The target is a sporulation protein from Bacillales, or possibly one domain of it: MILRKSMALLGIGSARIDLILQKEAHRPGEVVYGYFSINGGSIEQKLKRIDCNLVLTDKAAGIEKVIDTKIILTSKLVNSEELYTLPFTFRIPASIGASTDEISYRFQTKLHFNEGVTSQDQDIIQIL

The starting design is an 86-residue minibinder: QLSNKQVKKILKYLAKNYGFDYKKYQSINYTVEEKGDELIIQAIVPNPNVEPEPEPEPENLITITQTVVHKSPEFKEFLEKVKKEQ

The predicted pose of the binder on its target:
């Protein structure tokens, strides 16, 4: 028991998150639909916060920036090996530029538990 | 309707209990709305990656942040306490 808890605090066997989107490509101003799929790890953990950032990467300028953010504050006990799903929506800003070879976009998702351990996921999207 | 004083108490509670970044909200415009079992906070937060501009631009890139708070029983008790304080 102590070994499993110590491994989870280091991220080993910790809960995992996937963001599942209805489609990969979106237009400016469109609402993205999907859900979070959260798989419990080897111990139970209390989920308190999900951060979902829409991140722009500009390779030519060498910069990365957060365009918009959605934060979910919750109090959900995620049991060991539990599958927990949560609906997701996110409005793409109308002013956003299209994806190019130099400009890319992704959702960066971070889970925060009471124990301070985080889990994260990255999901590339195309802006037409 | 929640007063400005009630909202400040709620945001401080969220900072203490959920890691909400209250300091960023001290100098920006935001709204707080209750919607069923959720509290929704929507704010215009300055984009931390926006570089200083050498010439007037019609807009700085402004990050819109939406925070959705699921109301736990403990949070509901806190909200009722805050609402009684008028």
């Amino acid at each position: 028991m102590i070994l499993r808890k110590s491994m989870a605090l280091l991220g080993i066997g910790s809960a995992r998150i996937d963001l599942i989107l209805q489609k990969e490509a979106h237009r400016p101003g469109e609402v993205v639909y999907g859900y979070f799929s959260i798989n419990g790890g080897s111990i139970e953990q209390k989920l308190k916060r999900i951060d979902c950032n829409l991140v722009l990467t500009d390779k030519a300028a060498g910069i990365e920036k957060v365009i918009d953010t959605k934060i979910i504050l919750t109090s959900k006990l995620v049991n060991s090996e539990e599958l927990y799903t949560l609906p997701f929506t996110f409005r793409i800003p109308a002013s956003i530029g299209a994806s190019t070879d130099e400009i890319s976009y992704r959702f960066q998702t971070k889970l925060h538990f009471n124990e301070g351990v985080t889990s994260q996921d990255q999901d590339i999207i195309q802006i037409l | 309707q929640l007063s400005n004083k009630q909202v400040k108490k709620i945001l401080k509670y969220l900072a203490k209990n959920y890691g909400f970044d209250y300091k960023k909200y001290q100098s920006i415009n935001y709204t707080v709305e209750e919607k069923g079992d959720e509290l929704i906070i929507q704010a215009i937060v300055p984009n931390p990656n926006v570089e200083p501009e050498p010439e007037p631009e019609p807009e700085n890139l402004i990050t819109i942040t939406q925070t959705v708070v699921h109301k736990s029983p403990e949070f509901k008790e806190f909200l009722e306490k805050v609402k009684k304080e008028q």

The site centres on a target strand running from K65 to T74, with K48, R49 and L86 nearby. The binder's third strand pairs with it through backbone hydrogen bonds, while the end of the first helix and the following loop meet target R49, L73 and T74.

All structures and binding effects here are model predictions, not experimental findings. Each variant is built on the parent, meaning the best design so far, and compared with it. Only a variant that improves on the parent passes its replacements on.

Tell me whether T67I affects how the binder binds the target.

Prediction: It seems to: modelled binding improves. Binder position 67, in the third strand, rests against target I71 and L73 both before and after. Isoleucine offers more hydrocarbon and no hydroxyl, which probably suits these nonpolar neighbours. Binder F20 also gains contact with target R49, and binder N60 a hydrogen bond to target K65. T67I is carried forward.

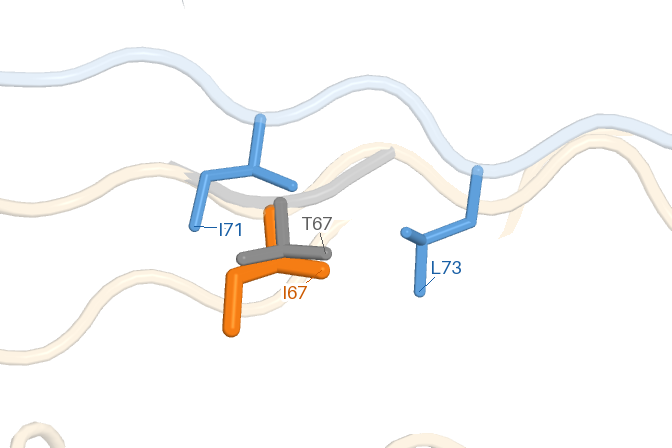
T67I beside target I71 and L73, with the old side chain in gray, the new one in orange and target residues in blue. Each close-up shows one of several predicted models, with close polar atoms joined by dashes; the description keeps to bonds found in a majority of the models.

I am working through a panel of designs and would appreciate your view: do I64V and Q66I make the binder stick better to the target?

Prediction: Yes, they are expected to improve binding. In the parent, these third-strand positions hydrogen-bond to the target, I64 with D68 and T69, and Q66 with T69, K70 and I71. Now V64 lies against target T69 and I66 against target I71 and L73, while binder T63 takes over the bonds to D68 and T69. This suggests that the strand slides by one residue, bringing a nonpolar side chain onto the nonpolar patch. Neither replacement can be credited alone, and both are kept.

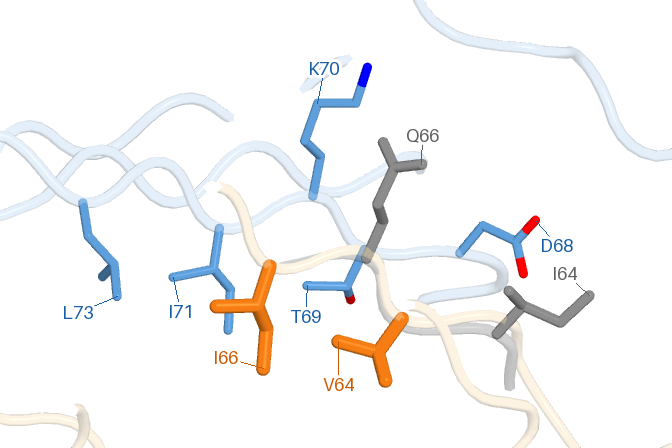
Q66I and I64V with target D68, T69, K70, I71 and L73.

Will N17W and V69N let the binder engage the target more strongly?

Prediction: No, far less strongly in the model. In the first helix, N17 only grazes target K48, whereas W17 leans on target R49. Just past the third strand, V69 pairs with the backbone of target L73 and touches target L86, but N69 holds no lasting contact. Loosening this end of the pairing may outweigh new contacts around target K65 and V66, though the tryptophan could also be responsible.

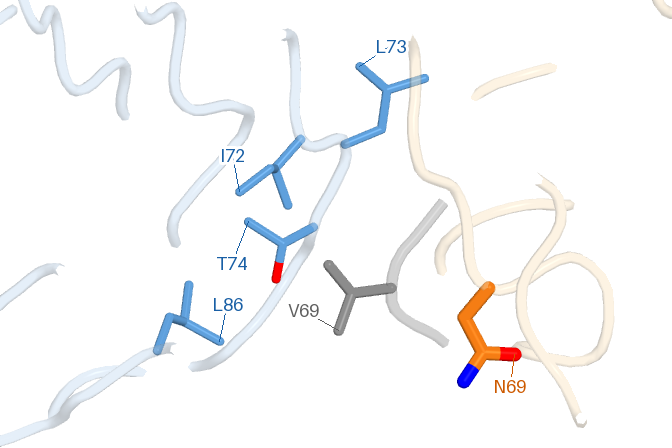
V69N with target I72, L73, T74 and L86.

Compare the variant carrying N47W and I66L with the parent: which binds the target more tightly?

Prediction: The parent is expected to. Binder loop residue N47 hydrogen-bonds to the backbone of target V66, and W47 merely rests against that residue. In the strand, binder L66 keeps target I71 but loses L73. Either the missing hydrogen bond or leucine's different branching could explain the decline.

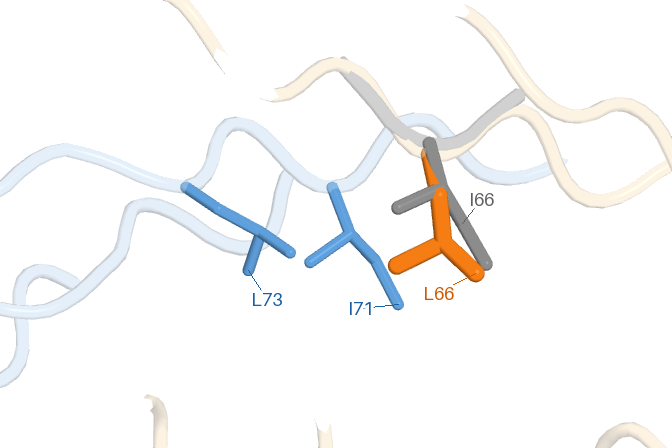
I66L with target I71 and L73.

Tell me whether H70Q affects how the binder binds the target.

Prediction: It doesn't appear to. Binder H70, in the loop after the third strand, touches the target in the starting design but has no stable contact in the current parent. Glutamine makes none either, which probably explains the unchanged result.

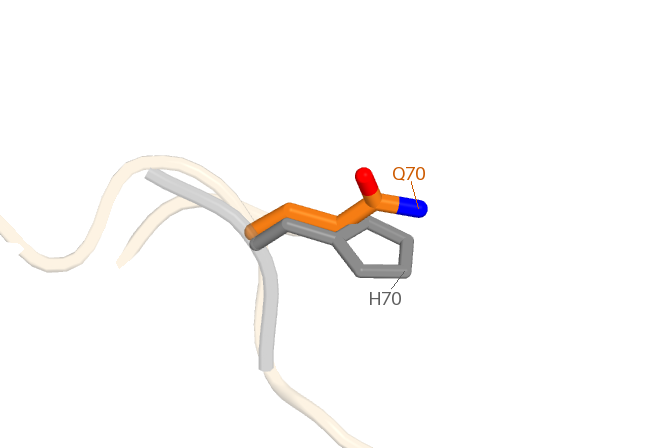
H70Q, with no target residue near enough to be drawn.

I would value your view on L14F with E59K: does the pair make the binder stick better?

Prediction: No, computed binding stays roughly where it is. Helix position 14 meets target L73 as either leucine or phenylalanine, so there seems to be room for a larger nonpolar group, with some reshuffling of nearby contacts. Binder loop residue E59 only brushes target K65, and K59 has no settled partner, so the charge reversal has little to disrupt.

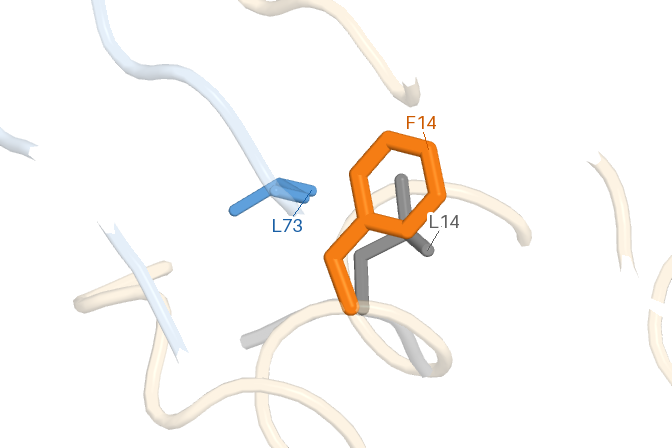
L14F with target L73.

Will Y18I and I66V let the binder engage the target more strongly?

Prediction: No, the modelled binding is far weaker. Binder Y18, in the first helix, covers target L73 and T74 and makes a backbone hydrogen bond to target R49. I18 keeps only L73. The shorter V66 in the binder strand loses target I71, and binder F20 comes away from target R49 and L73. Together the replacements appear to thin the packing over the nonpolar patch.

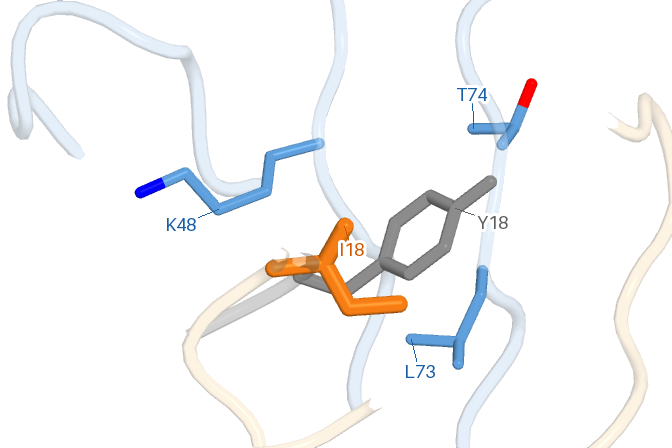
Y18I with target K48, L73 and T74.

Compare the Y18V variant with the parent: which binds the target more tightly?

Prediction: The parent does, in the model. Binder V18 touches target K48 and L73 but gives up T74 and the hydrogen bond to R49. This lone replacement shows that position 18 matters in itself. A short, branched side chain probably cannot span the surface that the tyrosine ring covers, and valine is also less at home in a helix.

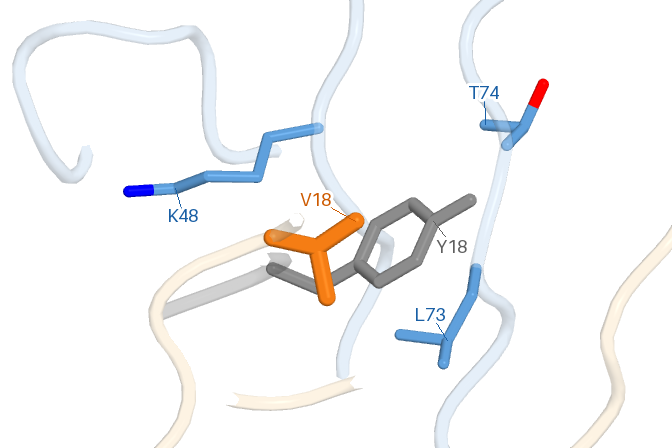
Y18V with target K48, L73 and T74.

Tell me whether I28P and N49D affect how the binder binds the target.

Prediction: They seem to: computed binding improves. Both lie in binder loops. N49 rests against target V66, whereas D49 hydrogen-bonds to its backbone, plausibly securing this end of the interface, since a carboxylate is a good acceptor for a backbone NH. Position 28 has no lasting target contact either way, although proline might stiffen its loop. Their shares cannot be separated, and both pass into the new parent.

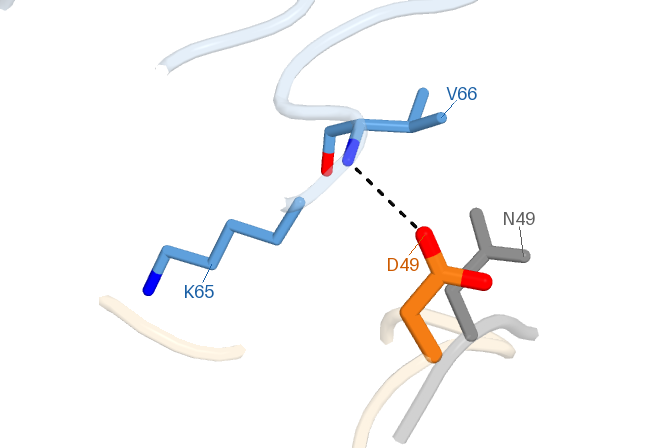
N49D with target K65 and V66.

I would appreciate your opinion: do Y18V and N60W together make the binder stick better?

Prediction: No, they are expected to make binding much worse. In the helix, V18 again loses target T74 while touching K48 and L73, though here the backbone bond to R49 survives. Binder loop residue N60 skims target K65, and W60 finds no steady partner. The valine probably contributes, as it does alone, but the contacts do not explain the size of the drop.

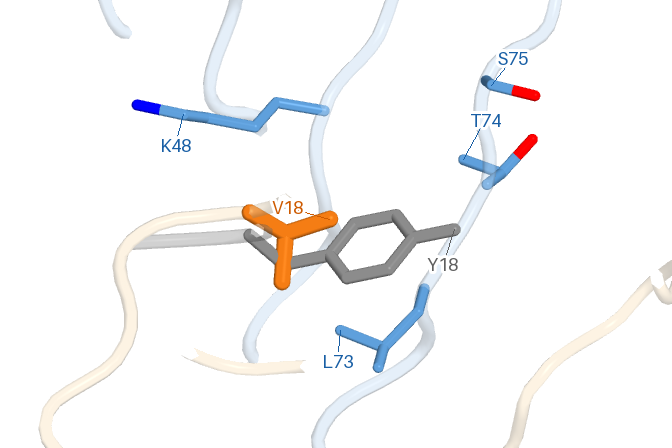
Y18V with target K48, L73, T74 and S75.

Will Y25K and I66P let the binder engage the target more strongly?

Prediction: No, it is expected to bind far less strongly. In the parent, loop residue Y25 sits against target I71, and strand residue I66 against I71 and L73. The variant cannot be placed reliably on the target, so its contacts are unknown. Proline lacks a backbone NH and tends to distort strands, while lysine puts a charge where a ring meets a nonpolar side chain. Either could undo the interface.

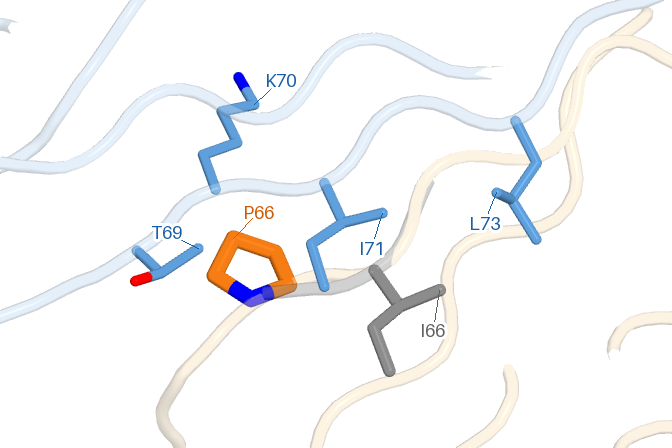
I66P with target T69, K70, I71 and L73.

Compare the variant carrying T63H and V68L with the parent: which binds more tightly?

Prediction: Neither; they look equivalent in the model. Both positions are in the third strand. Binder H63 keeps the hydrogen bonds that T63 makes to target D68 and T69, presumably because they come from the binder's backbone. Binder position 68 hardly reaches target L73 as either valine or leucine.

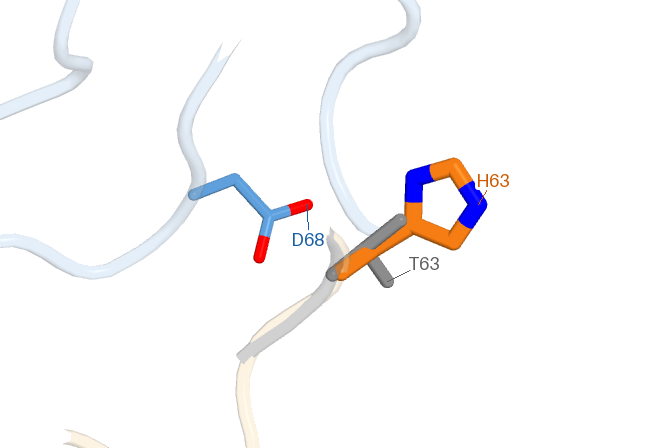
T63H with target D68.

Tell me whether I67V affects how the binder binds the target.

Prediction: It doesn't appear to. Binder V67 loses isoleucine's contact with target K70 but preserves the backbone pairing with I71 and L73. Since the apparent slide of the strand, this position seems to work mainly through its backbone, and valine suits a strand about as well as isoleucine does. The parent keeps I67.

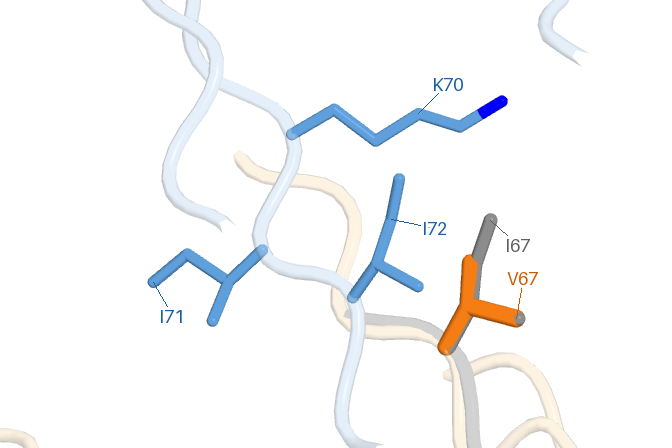
I67V with target K70, I71 and I72.

Could I have your view on whether L14K and V68L make the binder stick better?

Prediction: No, they make modelled binding much worse. Helix residue L14 touches target L73, whereas K14 has no stable contact. Binder L68 now reaches L73 from the strand, but binder I66 loses target I71 and binder D49 loses its bond to target V66. Because V68L is tolerated alongside T63H, the likelier cause is the charged lysine at a nonpolar spot, though it is not tested alone.

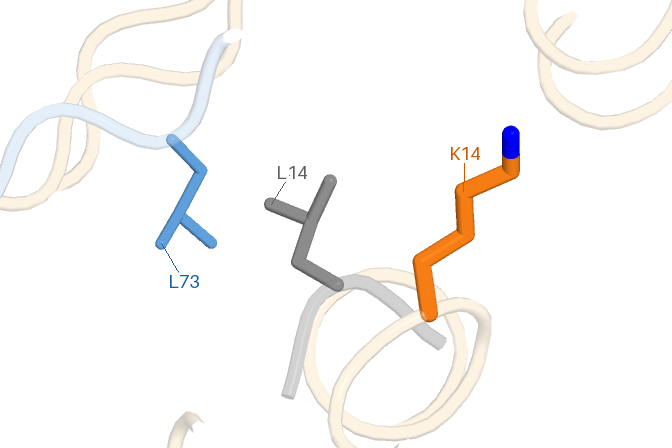
L14K with target L73.

Will Y18R and I67G let the binder engage the target more strongly?

Prediction: No, less strongly by the computed result. In the helix, R18 keeps target L73 and the bond to R49. It trades packing against target T74 for contact with K48 and hydrogen bonds to the backbones of both. In the strand, G67 retains its backbone pairing but loses target K70. The added bonds may not make up for the missing ring, a positive charge near target K48 and R49, or a floppier strand.

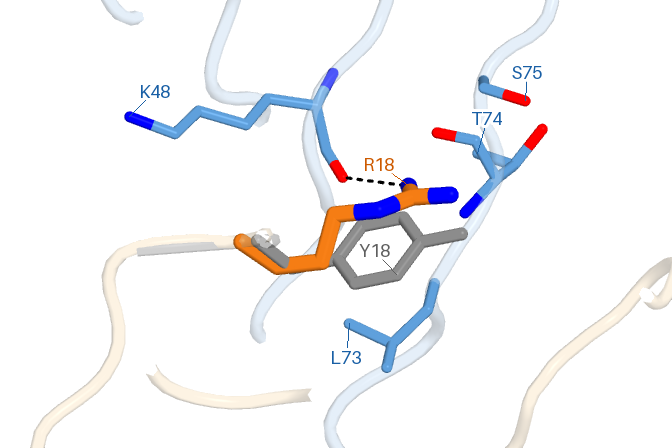
Y18R with target K48, L73, T74 and S75.

Compare the variant carrying Y18E and G19E with the parent: which binds more tightly?

Prediction: The parent, by a wide computed margin. Both positions, where the first helix turns into a loop, keep their backbone bonds to target R49, and E19 adds a salt bridge with target K48. E18, however, no longer covers target L73 and T74. Matching charges seems a poor exchange for that packing, and losing glycine may also strain the turn.

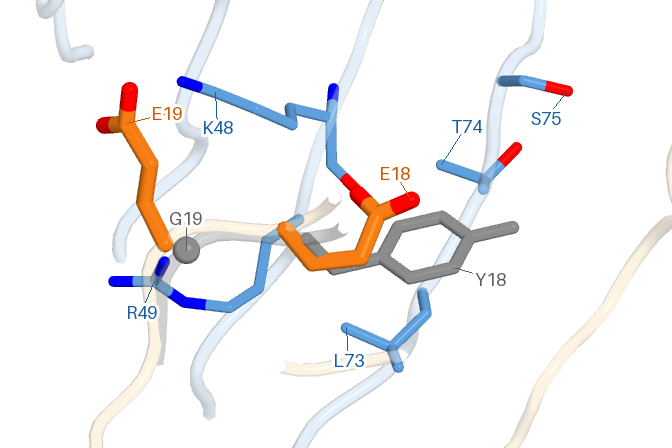
Y18E and G19E with target K48, R49, L73, T74 and S75.

The best design overall carries I28P, N49D, I64V, Q66I and T67I, and is predicted to bind far better than the start, with a confidently modelled interface: QLSNKQVKKILKYLAKNYGFDYKKYQSPNYTVEEKGDELIIQAIVPNPDVEPEPEPEPENLITVTIIVVHKSPEFKEFLEKVKKEQ

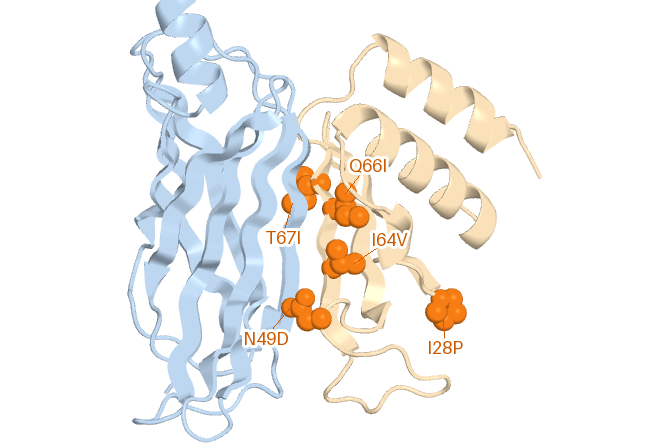
The whole final complex, with the target in pale blue, the binder in pale orange and side chains that differ from the start as orange spheres.

What does this target want from a binder?

The predictions favor a strand that pairs with the backbone of target T69, I71 and L73, here through binder T63, T65, I67 and V69. Some of these side chains can vary: histidine is tolerated at 63 and valine at 67. At one end, the favored design adds small polar loop residues, N47 and D49, that hydrogen-bond to the backbone of target V66.

They also favor nonpolar cover over target I71 and L73, supplied by binder L14, Y18, F20, Y25 and I66. Position 14 accepts leucine or phenylalanine. Tyrosine at 18 and isoleucine at 66 look the most worth preserving, since every variant that replaces either is predicted to bind worse, although only Y18V is tested alone.

The predictions argue against shortening or charging the side chains over this patch. With less certainty, because the evidence comes from paired replacements, they also disfavor proline or glycine in the pairing strand and asparagine at binder position 69. Extra contacts with target K48 or R49 are not predicted to rescue designs that give up this packing or pairing.